Antibody design against a DUF35 domain-containing protein from Actinomycetes

Target sequence: MSEATEPLPGSAKPLPDVDDPLTAPFWAAARESRLVLPRCTHCSYLQWPPEPVCPECRHTGRAWHEFPARGRLWSFAVYHRALDPAFAADVPYAVGLIELDAGRKMYGTMVGDPDALRVGRRVRAVFDPVNEDVTFVRWEVDDPEPAT

Starting antibody Fv, numbered sequentially along each chain: VH: QVQLLESGGKLVKPGGSLRLSCAASGFTFSNKSMIWIRQAPGKGLEWISYINGGGGNTIYADSLMGRFTISRDNAKNSLYLQMNSLRTEDTAVYYCARESVFMILPPLFFIYLRHWGQGTLVTVSS VL: DIVMTQSPLSLPVTPGEPASISCRSSQSLPFLFLDNRNEWYLQKPGQSPQLLIYLQQYTASGVPDRFSGSGSGTDFTLKISRVEAEDAGVYYCMQYLQGPYTFGGGTKVEIK

A model of the two together, with the target as the first chain:
């Protein structure tokens, strides 16, 4: 029986490398409370997360554009077990697929009670500065509270 | 710009001790996990130790057999490796590296080592 | 520990020709949403290692587009479409699925 090796350290949550050229414009804009995402210069496919080659047309050019940070919840999943051990203490958490008002979809972490999430609800970005370098783009429900 | 500079490598007799330092600049040091990697002459790369940004979580390669201690001083932007009970097989160039993270969502991230120091040579010899 | 096995150990190449380096892990590196937990590094003579390929097949900043990575599961490949003299050095694959991170034994690319 082989002796188990110690797993990757999962107790500390990682912070992104905000100067990675593939993602730097997204993180820079997030610090300014703006949602900026890349499109393929050939076919306009939204490339979030960025890809080395456009999955739709295989062109390599991309350009960064600001989008209204609003949309609706197209779908979501609530995770009762973490996808990565670093987030095991945060369950249950929800990941939404956001249909932006511009008509494209992106994934995002949902804030608030997962039990309040329903497909079709309006959502908006919440810009969450966690330190001077990093601001997360998260999403919250943004329609009137249902009548009780 | 990110810079990492190791120091403290020198000739040491077997059984001796040595502390290596890595001076960091160009980023918020306390936010980043740090790694020591070594390379024996003519050999490949060996990951040997890890410390998280806060310093509370450390991991060591089994090959060290408890002889090395990684530490950091976030006020001085410095990473350390205390090496005790040195052996001839510890002869290597020692690199510090900053762990970098590509993140899509906070639960989904990927790790890579873009920033390495220039290395410092430790020679363990009678 | 996950063992990373590279082949060939030495690869002499004529400038302008393609090169291919293989890496095999002792256990599967699962495809976890855009990532196979495998990376590639180049150590040029007298220099520190530099990142070439991360996150499946992304080239790092400043790495020419003639480099590409592929593979999943246990089998990974680095390709250089047209080798240049500056590509000489030792290429390492690495896994970071679990600690300790482990490197392959290296492939020395020599320019003839």
């Amino acid at each position: 029986m082989s002796e188990a090796t110690e797993p990757l350290p999962g107790s500390a949550k990682p912070l992104p490398d905000v100067d990675d050229p593939l993602t730097a414009p997204f993180w820079a804009a997030a610090r300014e409370s703006r949602l900026v995402l890349p499109r393929c210069t050939h076919c306009s496919y939204l490339q979030w997360p960025p890809e080395p080659v456009c999955p739709e047309c295989r062109h390599t050019g991309r350009a960064w554009h600001e989008f209204p940070a609003r949309g609706r919840l197209w779908s979501f999943a609530v995770y009762h077990r973490a996808l990565d051990p670093a987030f095991a203490a945060d369950v249950p958490y929800a990941v939404g697929l956001i249909e932006l008002d511009a008509g494209r979809k992106m994934y995002g972490t949902m804030v608030g009670d997962p039990d309040a999430l329903r497909v079709g609800r309006r959502v908006r970005a919440v810009f969450d500065p966690v330190n001077e370098d990093v601001t997360f783009v998260r999403w919250e429900v943004d329609d009137p509270e249902p009548a009780t | 710009q990110v810079q990492l500079l190791e120091s403290g490598g020198k000739l040491v007799k077997p059984g001796g001790s040595l502390r290596l330092s890595c001076a960091a600049s160009g980023f918020t040091f306390s936010n980043k996990s740090m790694i020591w990697i070594r390379q024996a002459p003519g050999k490949g790369l060996e990951w040997i130790s890890y410390i998280n940004g806060g310093g509370g979580n450390t991991i060591y390669a089994d090959s060290l057999m408890g002889r090395f201690t990684i530490s950091r001083d976030n006020a001085k932007n410095s990473l350390y490796l205390q090496m005790n009970s040195l052996r001839t097989e510890d002869t290597a160039v020692y690199y510090c590296a900053r762990e970098s993270v590509f993140m899509i969502l906070p639960p989904l991230f990927f790790i890579y080592l873009r920033h390495w120091g220039q290395g410092t040579l430790v020679t363990v010899s009678s | 520990d996950i063992v990373m096995t590279q082949s060939p150990l030495s690869l002499p190449v004529t400038p302008g020709e393609p090169a291919s380096i293989s890496c095999r892990s002792s256990q599967s590196l699962p495809f976890l949403f855009l990532d196979n937990r495998n990376e590639w590094y180049l150590q040029k003579p007298g220099q520190s290692p530099q990142l070439l390929i991360y996150l499946q097949q992304y080239t790092a900043s400043g790495v020419p587009d003639r480099f590409s990575g592929s593979g999943s599961g246990t089998d990974f490949t680095l390709k250089i479409s047209r080798v240049e003299a500056e590509d000489a050095g030792v290429y390492y694959c690495m896994q970071y699925l679990q600690g300790p991170y482990t490197f392959g034994g290296g492939t020395k690319v020599e320019i003839k």

All structures and binding effects here are computed predictions, not measurements.

The first mutant is H:S100H/H:P107L/H:Y112N (H: and L: mark the antibody's heavy and light chains; target residues have no prefix). In CDR-H3, H:Ser100 grazes Asp17, H:Pro107 rests against Phe87 and Tyr93, and H:Tyr112 hydrogen-bonds to Asp20. Keep or toss, binding-wise?

Result: Toss; predicted binding worsens sharply, and no reliable pose emerges. Losing proline may loosen the loop beside two aromatic rings, though any of the swaps could be responsible. The starting design remains the current lead.

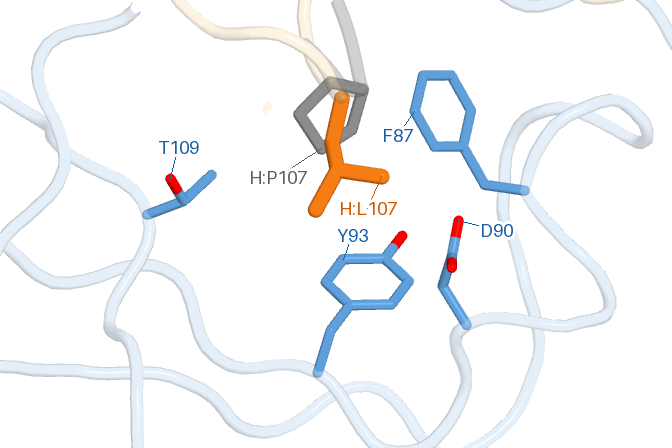
H:P107L near Phe87 and Tyr93, with the old side chain gray, the new one orange and target residues blue. These views use one predicted model apiece and draw its polar contacts as dashes; the discussion ignores those that don't recur across predictions.

H:Leu105 lies against Val95, Tyr107 and Gly108, H:Phe109 against Pro14, Asp84 and Phe87, and framework residue L:Tyr54 brushes Leu22. Claim: H:L105I/H:F109D/L:Y54R improves on the current lead. Agree or disagree?

Result: Disagree; it is predicted to bind far worse and cannot be placed with confidence. One suspect is H:Asp109, which replaces a ring with negative charge beside Asp84.

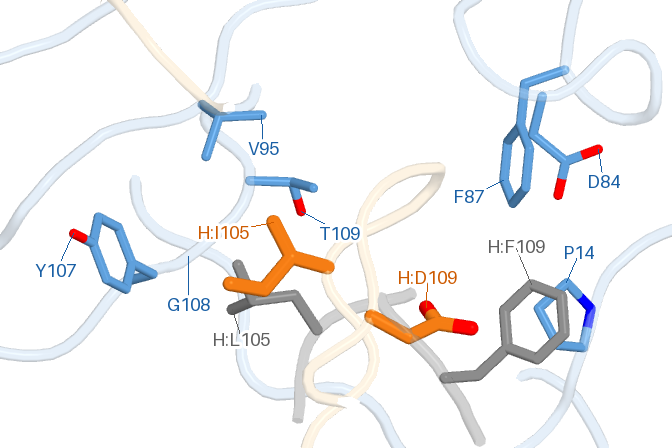
H:L105I and H:F109D among Pro14, Asp84, Phe87, Val95 and Tyr107.

H:Leu108 just reaches Leu83, L:Arg37 in CDR-L1 forms a salt bridge with Asp84, and L:Tyr101 in CDR-L3 has no stable contact. Briefly: H:L108I/L:R37G/L:Y101W and binding?

Result: Impairs it, in the model. H:Ile108 still only grazes Leu83, and neither new light-chain residue engages the target. The pose shifts, adding an H:Pro106 backbone hydrogen bond to Thr109 and an H:Arg114 salt bridge to Asp20, but these may not repay the lost bridge to Asp84.

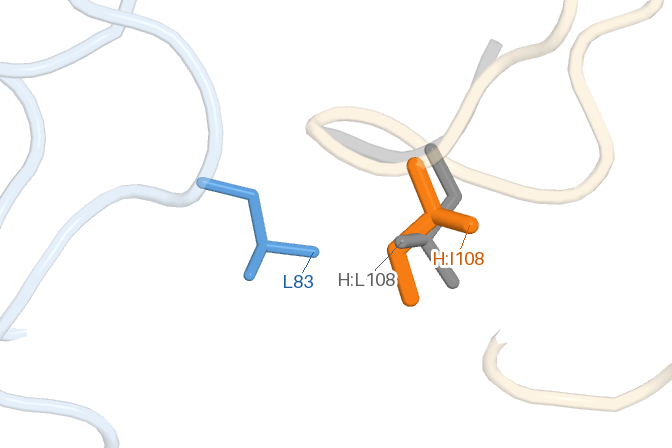
H:L108I beside Leu83.

H:Asn57 in CDR-H2 lightly touches Pro9, while H:Tyr112 bonds to Asp20. H:N57I/H:Y112G: keep or toss?

Result: Toss; computed binding falls steeply, leaving no dependable pose. Glycine might make CDR-H3 too flexible, or isoleucine might suit the loop around Pro9 poorly.

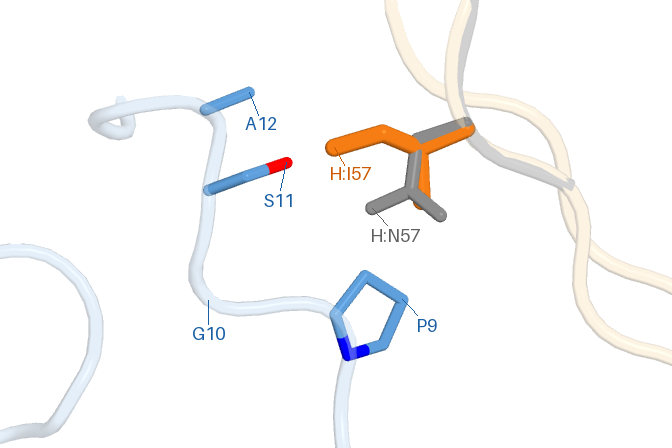
H:N57I near Pro9 to Ala12, overlaid on the current lead's pose.

H:Ile104 contacts Pro49, H:Phe109 sits among Pro14, Asp84 and Phe87, and L:Tyr58 in CDR-L2 covers Glu51 and Pro52. Claim: H:I104V/H:F109W/L:Y58L is the better binder. Agree or disagree?

Result: Disagree; the prediction is much worse, with the pose unresolved. Tryptophan may crowd its site, while the two smaller side chains may cover the target's prolines less well.

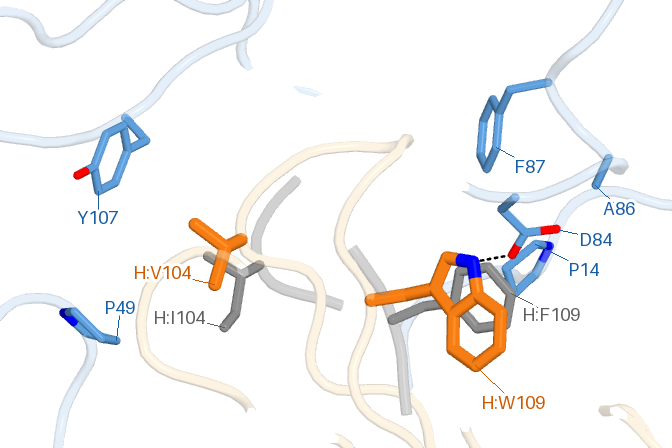
H:F109W and H:I104V with Pro14, Pro49, Asp84 and Phe87.

H:Tyr112 offers its hydrogen bond to Asp20, and L:Gly99 in CDR-L3 makes no lasting contact. Briefly: H:Y112M/L:G99S and binding?

Result: No appreciable predicted effect, so the lead stays. Neither new residue holds on to the target. The tyrosine's bond thus seems dispensable, and the earlier losses with asparagine and glycine may reflect their small size or the accompanying swaps.

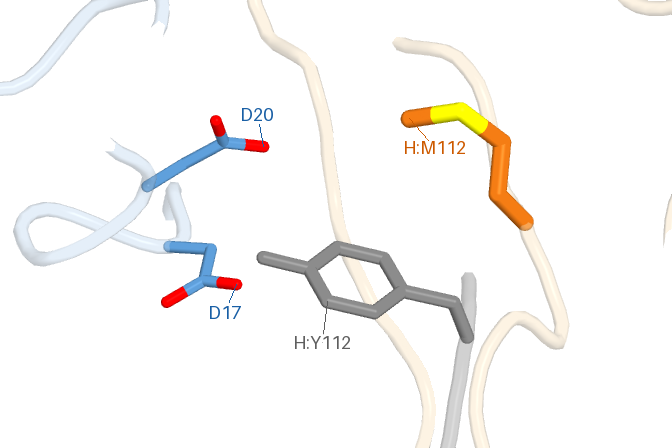
H:Y112M near Asp17 and Asp20.

H:Phe102 nestles against Thr23 and Pro50, while L:Gly99 is uninvolved. H:F102Y/L:G99Y: keep or toss?

Result: Either; modelled binding is about equal, and the lead is retained. H:Tyr102 adds contacts with Leu22 and Pro49 and a hydrogen bond to the Pro50 backbone. The pose shifts and L:Leu55 meets Pro52, though L:Tyr99 stays unengaged. More contacts need not mean a better prediction.

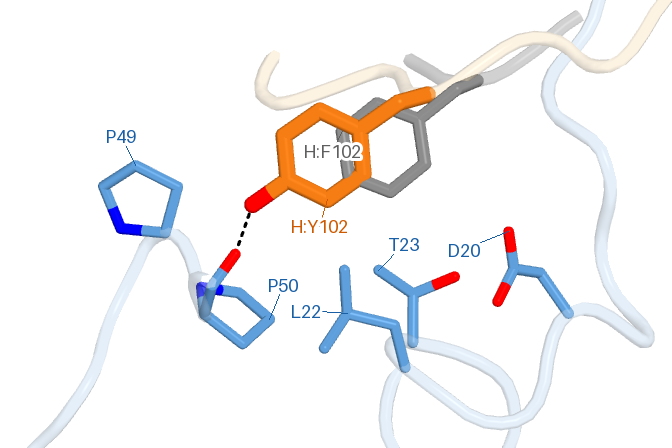
H:F102Y among Leu22, Thr23, Pro49 and Pro50.

H:Val101 sits on Pro16 and pairs backbone to backbone with Asp17, and H:Met103 fits among Pro14, Leu15, Pro16 and Phe136. Claim: H:V101H/H:M103W outperforms the current lead. Agree or disagree?

Result: Disagree; expected binding is far weaker, and no convincing pose is found. Two bulky rings probably overfill this close-fitting stretch and could disrupt the backbone pairing.

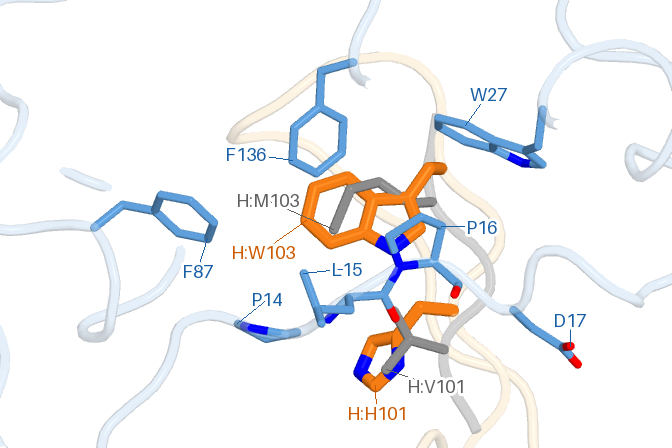
H:M103W and H:V101H beside Pro14 to Asp17 and Phe136.

H:Ile104 leans on Pro49, and H:Arg114 has no regular partner on the target. Briefly: H:I104R/H:R114N and binding?

Result: It is predicted to suffer. H:Arg104 still reaches Pro49, H:Asn114 finds no partner, and H:Lys32 gains a salt bridge to Asp17. Charge may be unwelcome against the proline, or removing H:Arg114 may weaken attraction to this acidic target.

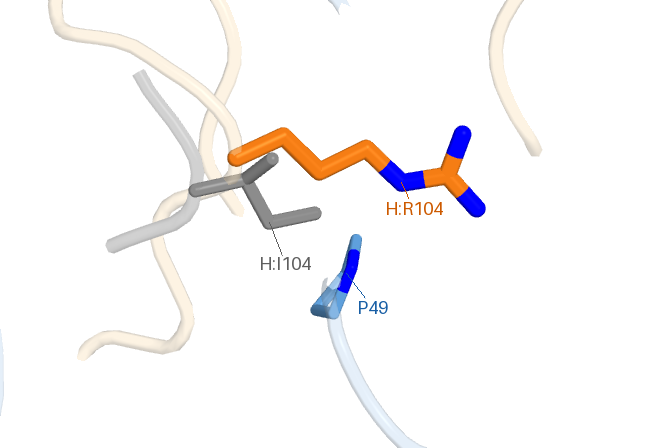
H:I104R beside Pro49.

Neither H:Thr28 in CDR-H1 nor H:Arg114 touches the target consistently. H:T28D/H:R114H: keep or toss?

Result: Toss; predicted binding drops heavily and the pose becomes uncertain. Direct contacts do not explain this. Both swaps make the antibody more negative, however, and position 28 lies toward Glu132 and Asp133, so repulsion is plausible.

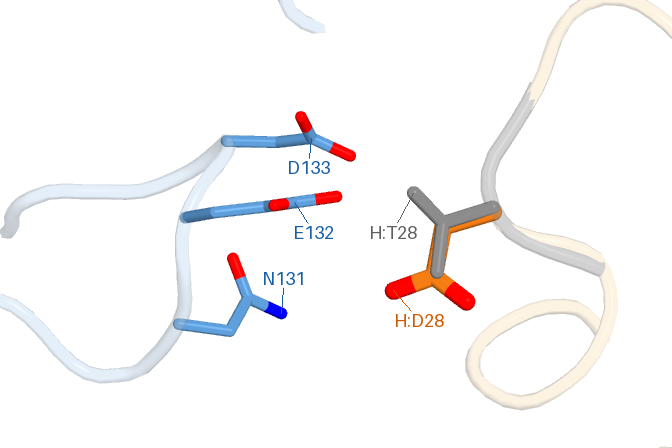
H:T28D near Asn131, Glu132 and Asp133, overlaid on the current lead's pose.

H:Asn52 and H:Gly53 in CDR-H2 lack stable contacts, and H:Leu108 only skims Leu83. Claim: H:N52D/H:G53S/H:L108F binds better than the current lead. Agree or disagree?

Result: Agree; it is predicted to bind far better and becomes the current lead. H:Phe108 settles against Leu83 and Val95, H:Asp52 brushes Gly10 to Ala12, and H:Ser53 remains unengaged. H:Lys32 bridges to Asp17 and H:Ile104 reaches Trp48, while H:Met103 loses Leu15 and H:Pro106 loses Phe87. The ring may fill hydrophobic space that leucine and isoleucine leave open, although the CDR-H2 swaps could share the credit.

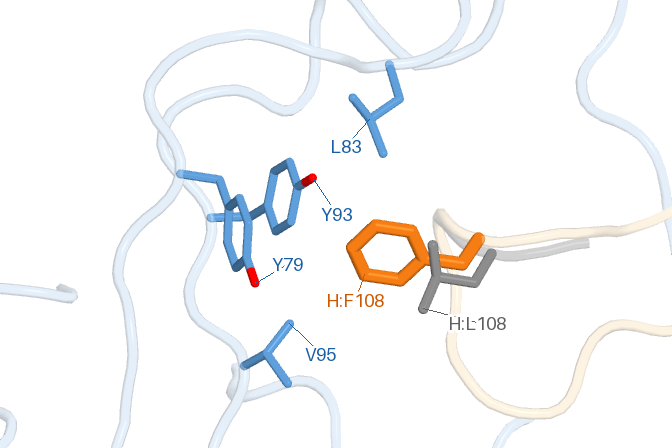
H:L108F among Tyr79, Leu83, Tyr93 and Val95.

In this lead, H:Asn31 in CDR-H1 hydrogen-bonds to Asp133, and H:Leu105 lies across Val95, Tyr107, Gly108 and Thr109. Briefly: H:N31Y/H:L105F and binding?

Result: Improves it, by prediction, and both swaps carry forward. H:Tyr31 lies against Asn131 and Asp133, and H:Phe105 keeps the leucine's partners except Thr109. H:Asp52 now presses on Ala12, and H:Pro106 regains Phe87. Broad rings may cover these surfaces better, particularly where Gly108 leaves room.

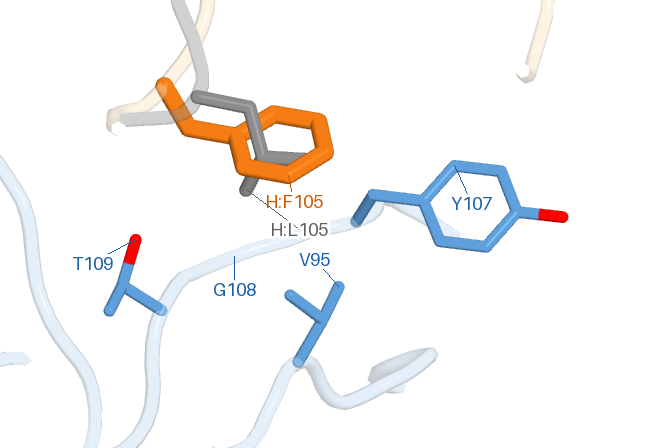
H:L105F against Val95, Tyr107, Gly108 and Thr109.

H:Tyr31 now covers Asn131 and Asp133, and H:Phe109 still contacts Pro14, Asp84 and Phe87. H:Y31N/H:F109Y: keep or toss?

Result: Toss; modelled binding worsens despite new hydrogen bonds from H:Asn31 to Asn131 and Asp133, H:Tyr109 to Asp84, and L:Tyr58 to Glu51. Meanwhile, H:Asp52 loses its packing and hydrogen bond with Ala12, and H:Asn57 loses a bond to Ser11. Those losses, or the missing ring at 31, may outweigh the gains.

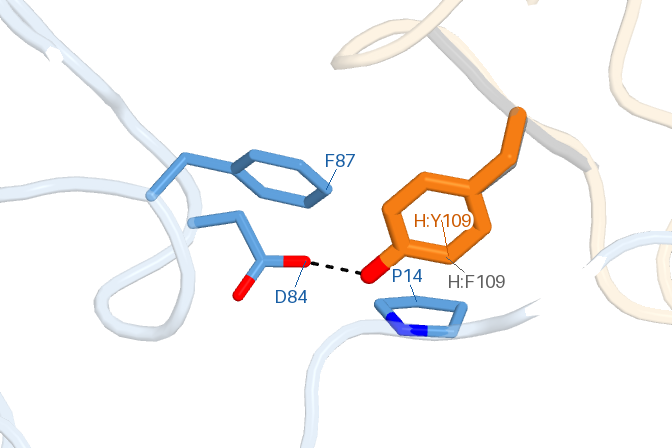
H:F109Y among Pro14, Asp84 and Phe87.

H:Lys32 in CDR-H1 forms a salt bridge with Asp17, and H:Gly54 in CDR-H2 has no steady partner. Claim: H:K32R/H:G54N beats the current lead. Agree or disagree?

Result: Agree; computed binding improves, making this mutant the current lead. H:Arg32 keeps the bridge, lies against Asp17 and hydrogen-bonds to the backbone of Leu15 and Pro16. H:Asn54 bonds to the Gly10 backbone. H:Tyr31 adds contact with Leu15 and a bond to Asp133, while H:Asn57 releases Ser11. Both new side chains offer extra hydrogen-bond donors, which likely suit this loop's exposed carbonyls.

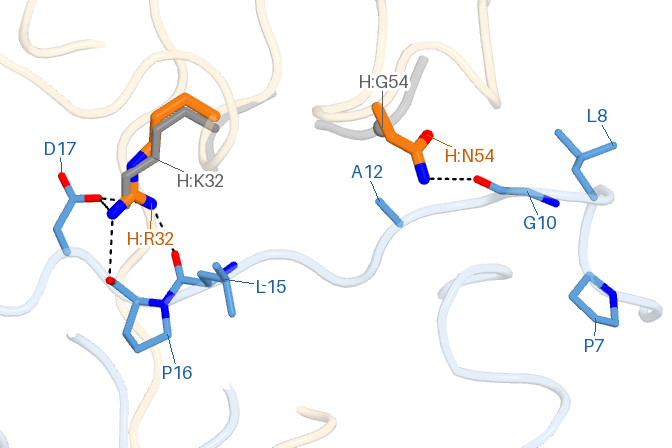
H:K32R and H:G54N beside Gly10, Leu15, Pro16 and Asp17.

H:Arg32 holds Leu15, Pro16 and Asp17, while L:Phe31 in CDR-L1 rests on Leu83. Briefly: H:R32W/L:F31L and binding?

Result: The model expects it to weaken. H:Trp32 touches Pro16 and Asp17 without the salt bridge or backbone bonds, L:Leu31 loses Leu83, and H:Tyr31 loses its bond to Asp133. Packing alone probably cannot replace arginine's polar network.

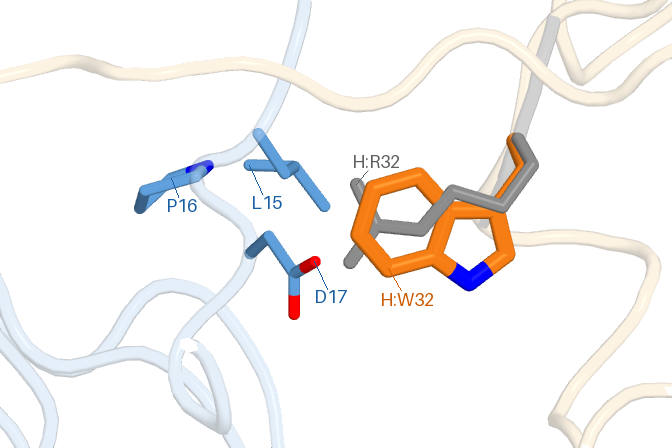
H:R32W beside Leu15, Pro16 and Asp17.

L:Phe31 contacts Leu83, and nearby L:Phe33 contacts Tyr107. L:F31W/L:F33V: keep or toss?

Result: Either; predicted binding is essentially unchanged, so the lead stands. L:Trp31 merely grazes Tyr79, L:Val33 still meets Tyr107, and H:Tyr31 drops its bond to Asp133. This edge seems tolerant, which points toward the loss of H:Arg32 as the previous mutant's main problem.

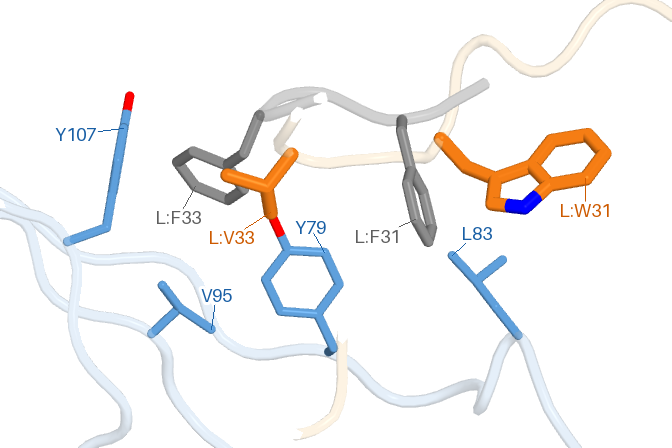
L:F33V and L:F31W near Tyr79, Leu83 and Tyr107.

H:Glu99 brushes Asp17, H:Phe109 contacts Pro14, Asp84 and Phe87, and H:Arg114 now forms a salt bridge with Asp20. Claim: H:E99S/H:F109L/H:R114H is a better binder than the current lead. Agree or disagree?

Result: Disagree; it is predicted to bind worse. H:Ser99 and H:His114 make no stable contacts, H:Leu109 keeps Pro14 and Phe87 but loses Asp84, and H:Phe108 slips off Tyr93. The missing bridge and reduced packing are both plausible causes.

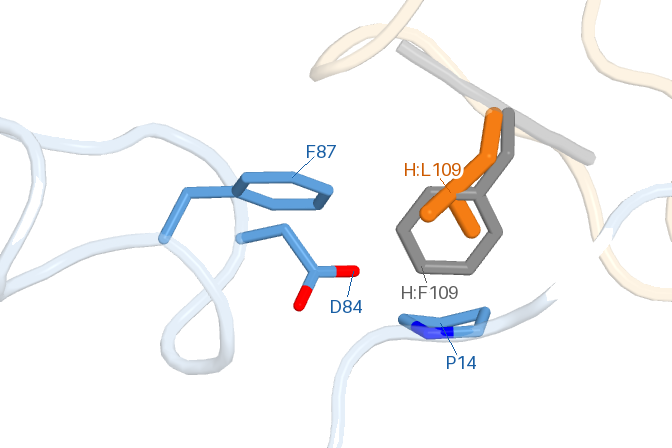
H:F109L among Pro14, Asp84 and Phe87.

The best design overall carries H:N31Y/H:K32R/H:N52D/H:G53S/H:G54N/H:L105F/H:L108F. It is predicted to bind far better than the start, with a confidently modelled interface.

Final sequence: VH: QVQLLESGGKLVKPGGSLRLSCAASGFTFSYRSMIWIRQAPGKGLEWISYIDSNGGNTIYADSLMGRFTISRDNAKNSLYLQMNSLRTEDTAVYYCARESVFMIFPPFFFIYLRHWGQGTLVTVSS VL: DIVMTQSPLSLPVTPGEPASISCRSSQSLPFLFLDNRNEWYLQKPGQSPQLLIYLQQYTASGVPDRFSGSGSGTDFTLKISRVEAEDAGVYYCMQYLQGPYTFGGGTKVEIK

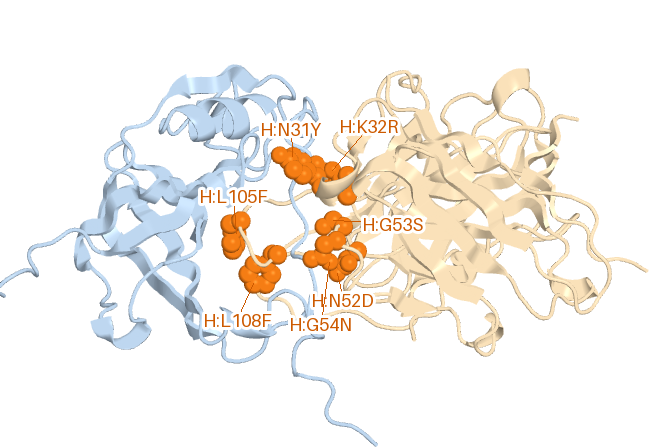
The final complex, with the target pale blue, the antibody pale orange and side chains that differ from the start as orange spheres.

For this target, the predictions favor a hydrophobic CDR-H3 at the core. Modestly sized H:Val101 and H:Met103 fit the Pro14 to Pro16 stretch, H:Phe102 covers Leu22 and Thr23, and H:Ile104 meets Pro49. H:Pro106 and H:Pro107 sit against Phe87, while phenylalanines at H:105, H:108 and H:109 cover Val95 and Tyr107, Tyr93, and Pro14 and Phe87, respectively.

Around that core, they favor positive charge facing Asp17 (H:Arg32 and H:Arg98) and Asp20 (H:Arg114), a tyrosine at H:31 against Asn131 and Asp133, and short polar side chains at H:52 and H:54 bonding to the backbone of Ala12 and Gly10. L:Tyr58 covers Glu51 and Pro52. There appears to be some freedom at H:112, L:31, L:33 and L:99.

The predictions disfavor mutants that put bulky rings at H:101 and H:103, replace H:Pro107, H:Ile104 or H:Phe109, remove arginines facing the target's aspartates, or add negative charge near its acidic residues. Because every mutant combines swaps, these preferences for individual positions remain inferences.